# Designing a minibinder for a sunflower cullin

This site on a cullin from Helianthus annuus posed a problem of mixed chemistry. Its helices displayed greasy side chains among charged ones, so a binder had to shield hydrocarbon from water without burying a charge that lacked a partner. The starting binder had 71 residues arranged in three helices.

Target sequence: MKDIIKMLMDLGPSVYQQVFEQPFLDASATFYRGESQRLIECCCNCGEYLKKTEKCLNEEIDRVVCYLDAKSEVKVTNVVEKEMIESQMNCLVHMENSGLVDMVIEDKYDDLAWIYNFFRRLPNGLSVIRDAMTSHIRETGKQLVIDPEQVKDPVEFVQRLLEEKINMIKSSILRLTTIRRFKTL

Starting binder sequence: SARERLEELIDDMALGILFGHPEDARRALEEINAVLLSQFPEGSERYEEAKSLIKYKAEIVEELIRERLAQ

Backbone model:
């Protein structure tokens, strides 16, 4: 494999790209599209899906390091991210019992960091996260002390909303610290 | 509207901090400052009040970022 790839590169980058790289990327896209559908049907847990996606990414990176041209790495990782994450974003965040809102309720901030890191690199990824979180926050916010409809002054409005979010963040960070202490015991 | 934009930006700030991406949170806060200050004439008492509020909250946000990244 490695010697054949070197021969193609010696003939020119265009030869490598046409003869090997493009057919490889096309086959990879077909494979990961099928793998994504299989995992969604078999794996009812968003966190496990993301871990398997990370494993797939690492395996593709290792293949490039060992056997392929280094410039192919970003191309193959883009294929994995498109077929495994971008195509399934709404399904993943709304997955029953393991979606984004469930991760927040269960204080799974390691999983939240993973989903954020995957989504932030993709078109509309952060919008999907924000929309899912906004729906949850809005339902919870109906029980908040502040009535945003009664605050007309934009400075007071910003002050109250920032204070609300800062307090929420403080509580979340405190819980995360506590969880890590118990896990190390 | 400016109100809706401020709500969206404040949510983005919180997401950036919680999910460990401080650059997104800082960018959101800079935009909050710009949108809020645009509601008042430069140099007015209200403009300076808004500027002071954001400066104070930015210091708190930077401390939260530091605490979050220490995890």
């Amino acid at each position: 494999m490695k010697d054949i790839i070197k021969m193609l590169m010696d003939l020119g980058p265009s030869v490598y790209q046409q003869v090997f790289e493009q057919p490889f990327l096309d086959a990879s896209a077909t494979f990961y599209r099928g793998e994504s559908q299989r995992l969604i049907e078999c794996c009812c847990n968003c966190g496990e899906y993301l871990k398997k996606t990370e494993k797939c990414l690492n395996e593709e990176i290792d293949r490039v390091v060992c056997y392929l041209d280094a410039k192919s790495e970003v191309k193959v990782t883009n294929v994995v991210e498109k077929e495994m994450i971008e195509s399934q974003m709404n399904c993943l965040v709304h997955m029953e019992n393991s979606g984004l809102v469930d991760m927040v309720i269960e204080d799974k901030y390691d999983d939240l960091a993973w989903i954020y890191n995957f989504f932030r690199r993709l078109p509309n990824g952060l919008s999907v996260i924000r929309d899912a979180m906004t729906s949850h926050i809005r339902e919870t916010g109906k029980q908040l002390v502040i009535d945003p409809e009664q605050v007309k002054d934009p400075v007071e409005f910003v002050q109250r909303l920032l204070e609300e979010k800062i307090n929420m963040i403080k509580s979340s960070i405190l819980r995360l610290t506590t969880i890590r202490r118990f896990k190390t015991l | 509207s400016a109100r809706e934009r401020l709500e969206e930006l404040i949510d983005d700030m919180a997401l950036g901090i919680l999910f460990g991406h401080p650059e997104d949170a800082r960018r959101a806060l800079e935009e909050i400052n710009a949108v809020l200050l645009s509601q008042f004439p430069e140099g007015s008492e209200r403009y300076e009040e808004a500027k002071s509020l954001i400066k104070y909250k930015a210091e708190i946000v930077e401390e939260l970022i530091r605490e979050r990244l220490a995890q």

Every structure and effect on binding described here came from computation rather than experiment. In the starting model, the binder's first helix lay across the site, with the other two helices adding contacts alongside it. Each mutant was made from the best design so far and compared with it.

Mutant 1. Changing aspartate 12 to arginine and glutamate 49 to leucine amounted to a downgrade in predicted binding. On the binder's first helix, Asp12 had formed a salt bridge with target Arg130, whereas Arg12 rested against target Leu126. On the third, Leu49 made fuller contact with target Val155. Placing a positive charge near Arg130 may have outweighed that packing, although the mutations were not separated. The starting design stayed.

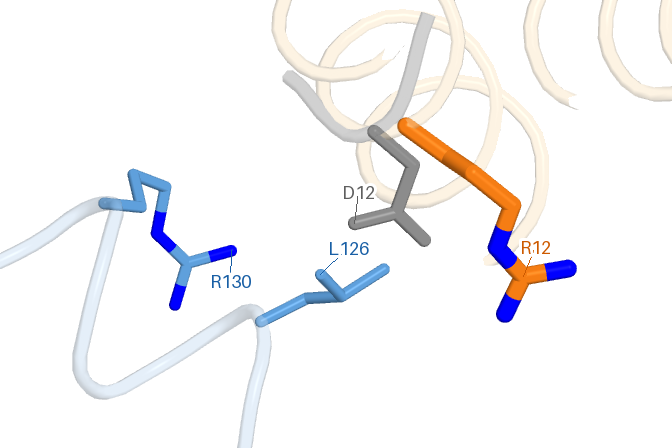
Aspartate 12 to arginine, with the old side chain in gray, the new one in orange, and target Leu126 and Arg130 in blue. Here and below, any dashes link polar atoms that lie close in one sampled model; the description keeps to bonds found in a majority of the models.

Mutant 2. The alanine 14 to tyrosine mutation seemed to help predicted binding. From the first helix, alanine had reached only target Lys165; tyrosine also reached Ile137, Met168 and Ile169. Nearby, binder Leu15 gained contact with target Met133. The large ring probably covered a hydrophobic patch that a methyl group had left open. This became the best design so far.

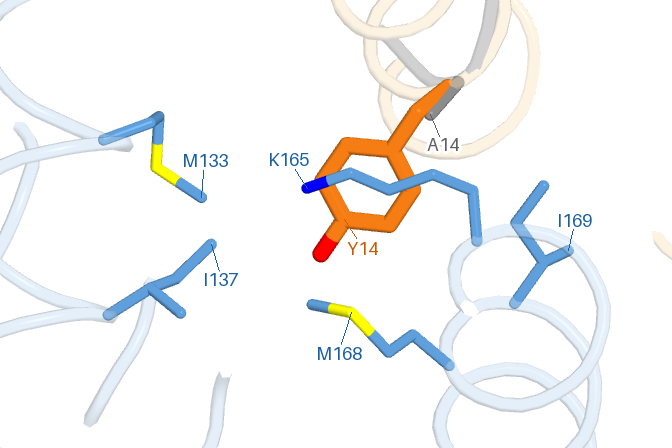
Alanine 14 to tyrosine, with target Met133, Ile137, Lys165, Met168 and Ile169.

Mutant 3. With aspartate 12 changed to methionine and glycine 16 to alanine, the complex was predicted to form more readily. Binder Met12 gave up the salt bridge but lay against target Leu126 and Arg130, while binder Asp11 took over pairing with that arginine. An arginine has a hydrocarbon stem as well as a charged tip, so it can suit both partners. Binder Ala16, like glycine, only grazed target Tyr116, but may have steadied the helix. Both mutations were carried forward, their separate contributions unknown.

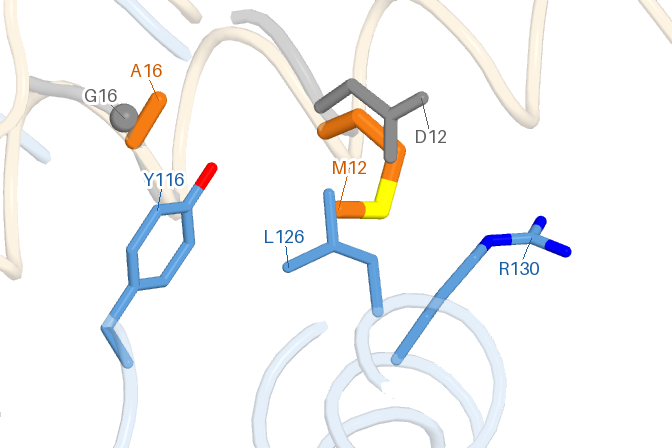
Aspartate 12 to methionine and glycine 16 to alanine, with target Tyr116, Leu126 and Arg130.

Mutant 4. For predicted binding, changing arginine 3 to alanine and phenylalanine 40 to methionine was about neutral. Near the binder's amino terminus, Ala3 lost the arginine's hydrogen bonds to the backbone of target Pro148 and Val151, and its contact with Phe157, but nestled against the first two. In a binder loop, Met40 kept target Val155 and lost Pro154. These peripheral contacts appeared adaptable. Neither mutation was kept.

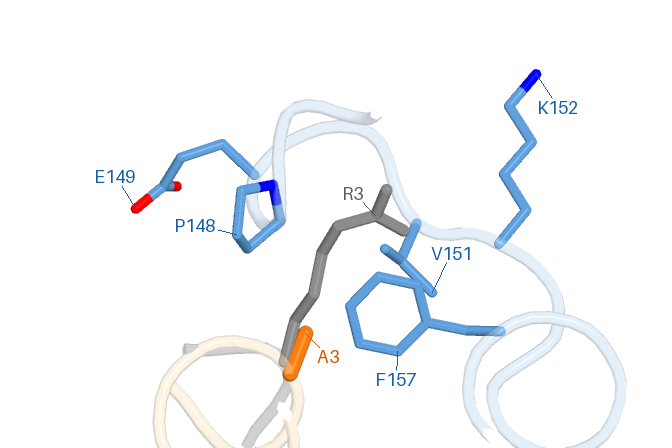
Arginine 3 to alanine, with target Pro148, Val151 and Phe157.

Mutant 5. When phenylalanine 19 to arginine and aspartate 24 to glutamate went into the binder, predicted affinity fell sharply. Phe19 had sat among target Leu100, Val104, Leu112, Tyr116 and Ile129. Asp24, on the second helix, had hydrogen-bonded to target Tyr116 and paired with Arg120. The mutant could not be placed reliably, so its contacts were unknown. A charge in that greasy pocket seemed a likely cause, though the longer acid could have contributed. Both were dropped.

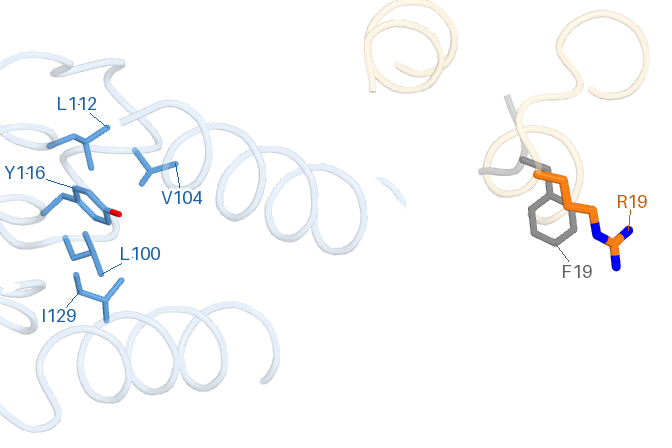
Phenylalanine 19 to arginine, with target Leu100, Val104, Leu112, Tyr116 and Ile129.

Mutant 6. Leucine 6 to isoleucine with leucine 18 to isoleucine gave essentially no change in computed affinity. Binder position 6 still touched target Val158, while position 18 traded target Tyr109 for Ile169 and Ser172. Both first-helix positions apparently accepted a differently branched hydrocarbon of the same size. The leucines stayed.

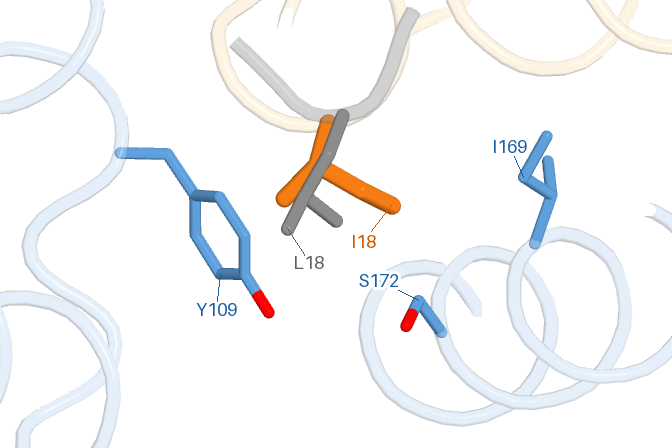
Leucine 18 to isoleucine, with target Tyr109, Ile169 and Ser172.

Mutant 7. Aspartate 11 to glycine was a large downgrade to predicted binding. Binder Asp11 had leaned on target Arg130 and formed a salt bridge with it; glycine made no lasting contact. Binder Glu8 and Met12 also lost their packing against that arginine, and Met12 left target Leu126. Removing the acid, perhaps together with loosening the helix, seemed to undo a whole cluster. The mutation was discarded.

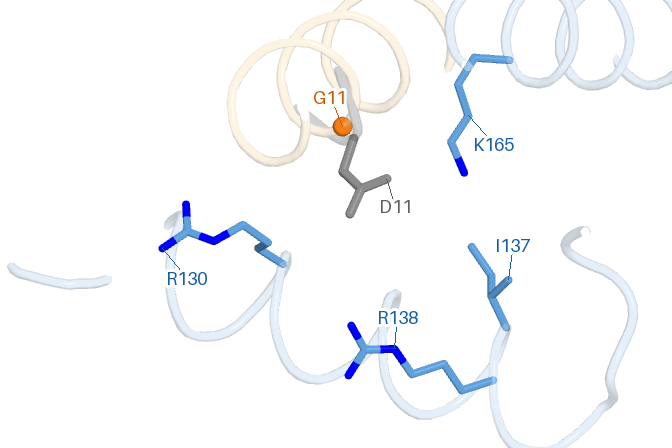
Aspartate 11 to glycine, with target Arg130, Ile137, Arg138 and Lys165.

Mutant 8. Changing histidine 21 to asparagine and glutamate 59 to aspartate appeared to help modelled binding. In the binder's first loop, His21 had touched target Ala113, Tyr116 and Asn117, whereas Asn21 touched only Tyr116. Position 59, on the third helix, had no consistent target contact in either form. Binder Leu15 gained target Ile129 and binder Phe19 gained target Ile115, but other contacts disappeared, leaving no clear explanation. Both mutations entered the best design so far.

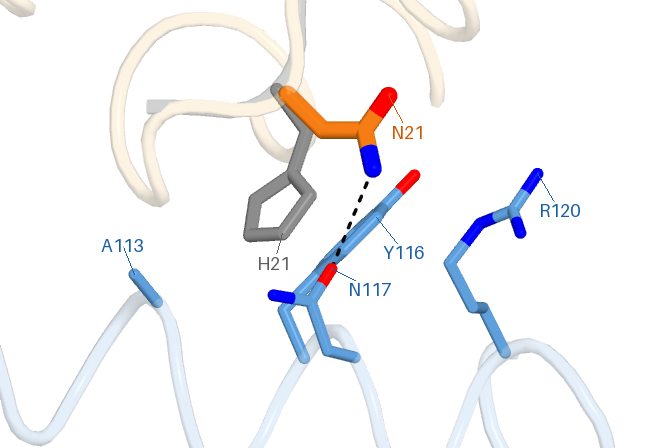
Histidine 21 to asparagine, with target Ala113, Tyr116, Asn117 and Arg120.

Mutant 9. After mutation of isoleucine 60 to valine, the complex was expected to form about as readily as before. Either side chain reached target Ile166 from the binder's third helix, suggesting that isoleucine's extra carbon added little. Isoleucine was retained.

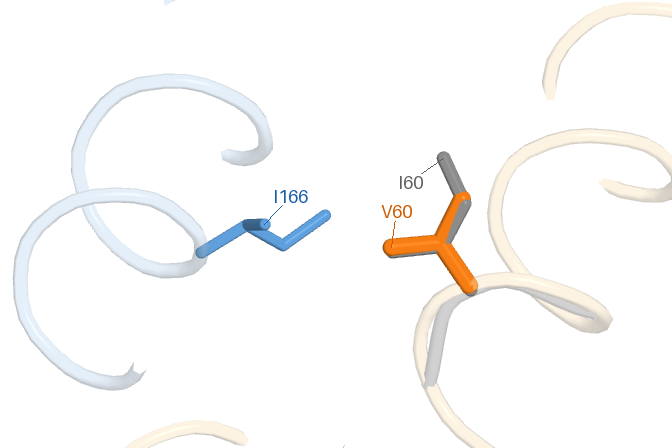
Isoleucine 60 to valine, with target Ile166.

Mutant 10. Aspartate 24 to phenylalanine with arginine 46 to lysine was strongly detrimental to predicted binding. Binder Asp24 had made polar bonds to target Tyr116 and Arg120, which phenylalanine could not reproduce. Arg46, on the third helix, had paired with target Asp153 and touched Val155; lysine kept the charge but altered its reach and shape. No dependable arrangement of the complex emerged, and either mutation could have been responsible. Neither was kept.

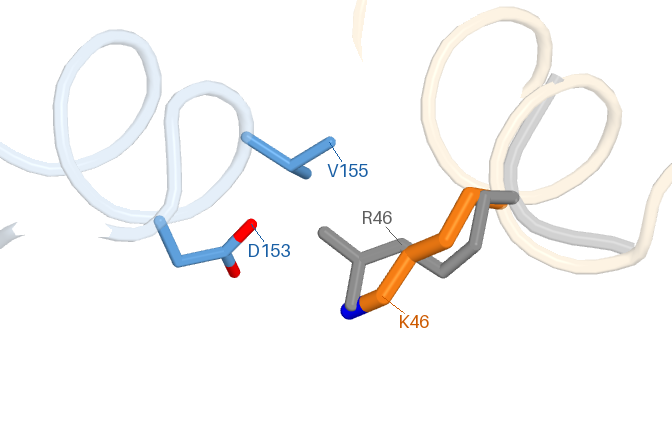
Arginine 46 to lysine, with the mutant laid onto the earlier design's pose beside target Asp153 and Val155.

Mutant 11. When the binder received arginine 46 to asparagine and arginine 68 to valine, predicted affinity dropped steeply. Asn46 still touched target Val155 but lost the salt bridge to Asp153. At the other end of the third helix, Val68 kept target Ile173 but lost both the packing and the backbone hydrogen bond with Tyr109. The binder shifted on the target, suggesting that one or both arginines had held it in register. The mutant was set aside.

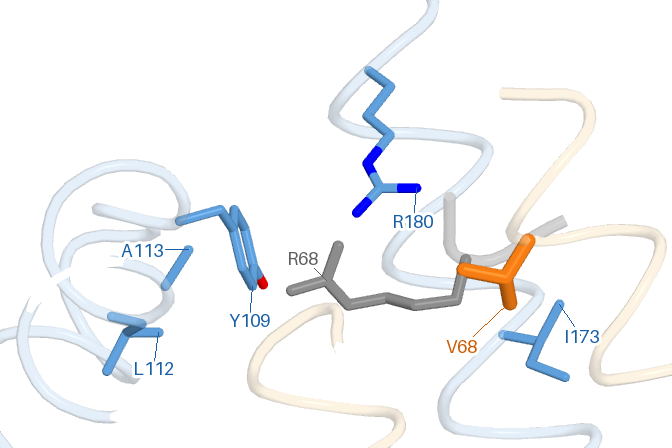
Arginine 68 to valine, with target Tyr109, Leu112, Ala113 and Ile173.

Mutant 12. Asparagine 21 to alanine brought no appreciable change in computed affinity. Alanine preserved the binder loop's contact with target Tyr116, so the amide group seemed dispensable. Any earlier benefit at this position may have come from removing the bulkier histidine. Asparagine remained.

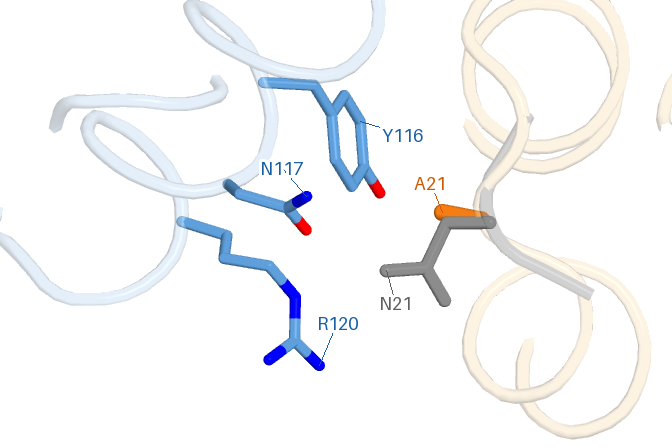
Asparagine 21 to alanine, with target Tyr116, Asn117 and Arg120.

Mutant 13. Leucine 15 to tyrosine with arginine 46 to histidine was a major downgrade to modelled binding. Binder Leu15 had fitted among target Ile129, Arg130 and Met133, where tyrosine may have been too large. Histidine, shorter than arginine and usually uncharged, was unlikely to preserve the bridge to target Asp153. Without a trustworthy model of the complex, both explanations remained conjecture. Neither mutation went forward.

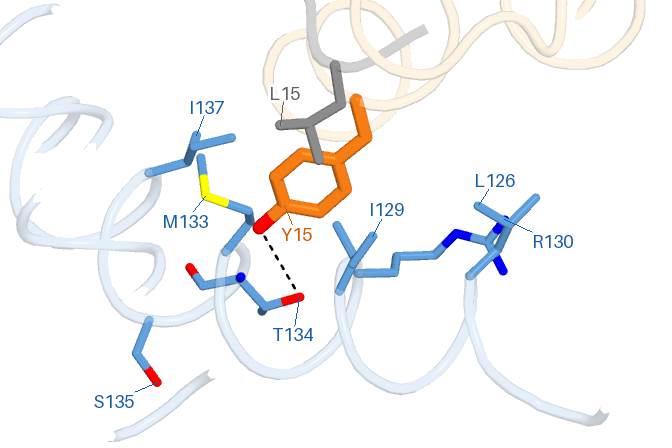
Leucine 15 to tyrosine, with target Leu126, Ile129, Arg130 and Met133.

Mutant 14. Changing arginine 3 to alanine and isoleucine 32 to aspartate seemed to hurt predicted binding badly. Binder Ala3 lost the hydrogen bond to target Val151 and only brushed Pro148 and Phe157, but alanine had been tolerated here in mutant 4. Suspicion therefore fell on Asp32, in the second helix. Although neither residue at position 32 made much target contact, binder Ile10 and Leu36 both lost target Val158, and Ile10 also lost Leu162. A charge beside this hydrophobic cluster may have disturbed it. The pair was dropped.

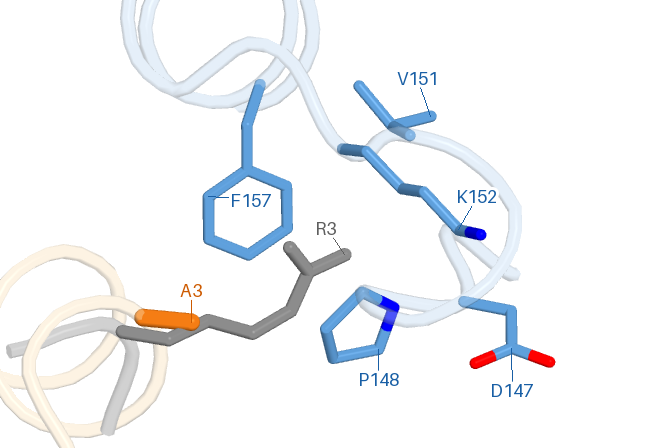
Arginine 3 to alanine, with target Asp147, Pro148, Val151 and Phe157.

Mutant 15. With tyrosine 14 changed to arginine and isoleucine 17 to phenylalanine, the complex was predicted to form far less readily. Both original binder residues had touched target Ile169, and Tyr14 had also covered Ile137, Lys165 and Met168. No reliable placement was found for the mutant. Arginine may have suited this greasy, lysine-bordered patch poorly, or phenylalanine may have crowded it. Both were discarded.

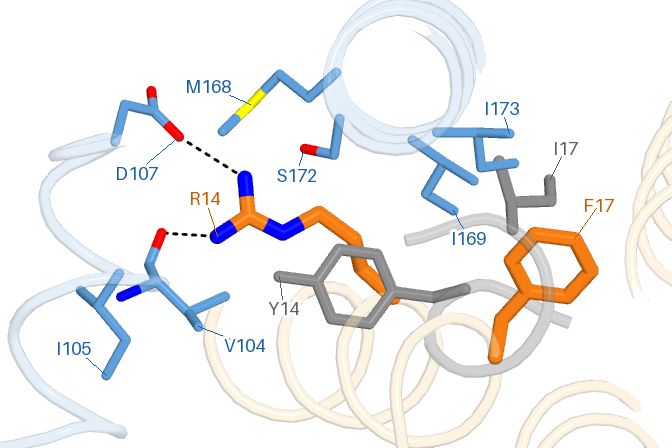
Tyrosine 14 to arginine and isoleucine 17 to phenylalanine, with target Met168, Ile169, Ser172 and Ile173.

Mutant 16. For predicted binding, isoleucine 17 to serine with glutamate 67 to leucine was detrimental. Binder Ser17 still met target Ile169, though with a small polar group in place of a hydrocarbon. On the third helix, Leu67 lost the glutamate's contact with target Leu174. Binder Glu7 and Asp11 gained salt bridges to target Arg138, while Asp11 lost its bridge to Lys165. The new charge pairs apparently failed to offset the losses, and neither mutation was kept.

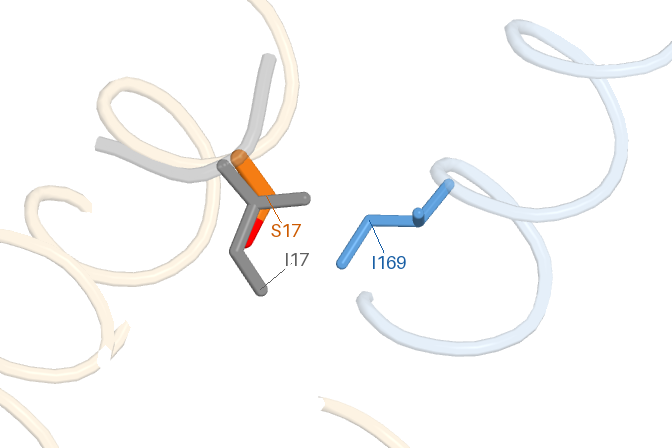
Isoleucine 17 to serine, with target Ile169.

Mutant 17. When aspartate 11 to glycine was tried again, now in the design carrying Asn21 and Asp59, predicted affinity fell heavily. Here binder Asp11 had bridged both target Arg130 and Lys165, whereas glycine merely skimmed Ile137. Binder Phe19 also lost target Leu100 and Ile115. The agreement with mutant 7 strengthened the case for aspartate, which stayed.

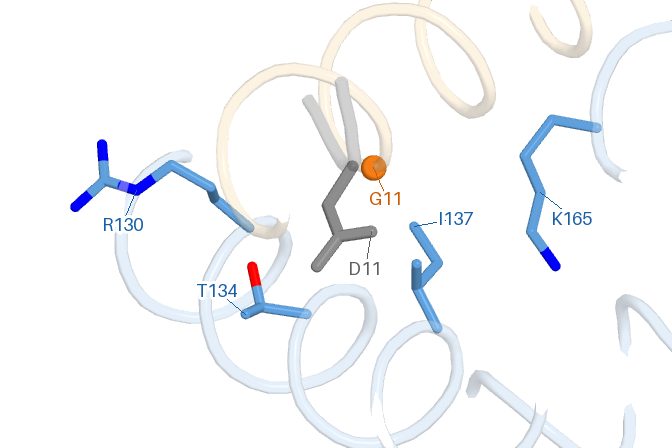
Aspartate 11 to glycine, with target Arg130, Thr134, Ile137 and Lys165.

Mutant 18. Phenylalanine 19 to aspartate produced a large loss in computed affinity. The binder's ring had contacted target Leu100, Leu112, Ile115, Tyr116, Ile129 and Met133; aspartate held none of them. Binder Asp11 also lost its bridge to target Arg130. Taken with mutant 5, this suggested that the pocket needed hydrophobic bulk and suited neither sign of charge. Phenylalanine was retained.

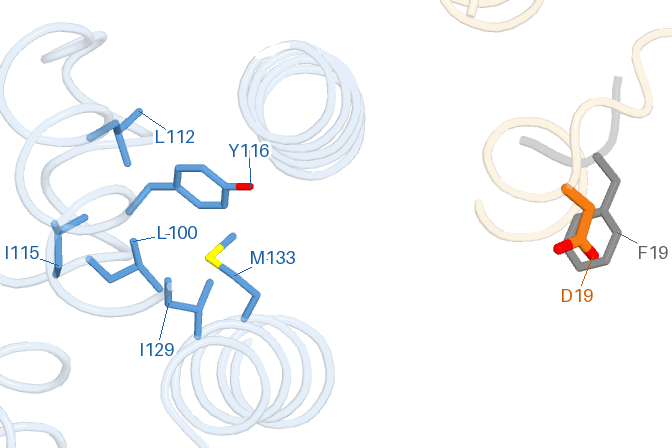
Phenylalanine 19 to aspartate, with target Leu100, Leu112, Ile115, Tyr116, Ile129 and Met133.

The best design overall was mutant 8, which combined aspartate 12 to methionine, alanine 14 to tyrosine, glycine 16 to alanine, histidine 21 to asparagine and glutamate 59 to aspartate. Its predicted binding was far better than that of the starting design, and its interface was modelled with confidence.

Final binder sequence: SARERLEELIDMMYLAILFGNPEDARRALEEINAVLLSQFPEGSERYEEAKSLIKYKADIVEELIRERLAQ

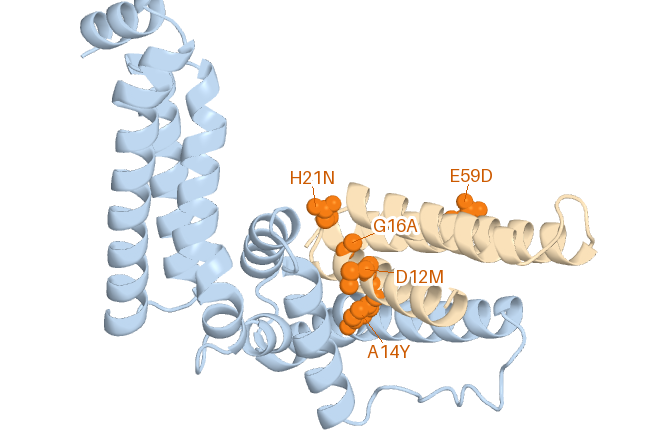
The final complex, with the target in pale blue, the binder in pale orange and the side chains that differ from the start as orange spheres.

The predictions favored a binder whose first helix carried hydrophobic bulk beside a well-placed acid. The clearest evidence, from single mutations, supported binder Tyr14 over target Ile137, Met168 and Ile169, binder Phe19 in the pocket around target Leu112 and Tyr116, and binder Asp11 between target Arg130 and Lys165. Paired mutations gave less direct support to the binder's nonpolar Met12, Leu15 and Ile17. They also pointed to polar anchors on the other helices: binder Asp24 facing target Tyr116 and Arg120, binder Arg46 facing target Asp153, and possibly binder Arg68 at target Tyr109.

The predictions tolerated similar hydrocarbons at binder positions 6, 18 and 60, and a small residue at 21. They disfavored glycine at 11 and charge at 19, along with mutants that put arginine at 12 or 14, put an acid at 32, or replaced Asp24 or Arg46. Overall, they favored covering the target's greasy patches while keeping its charged neighbors paired.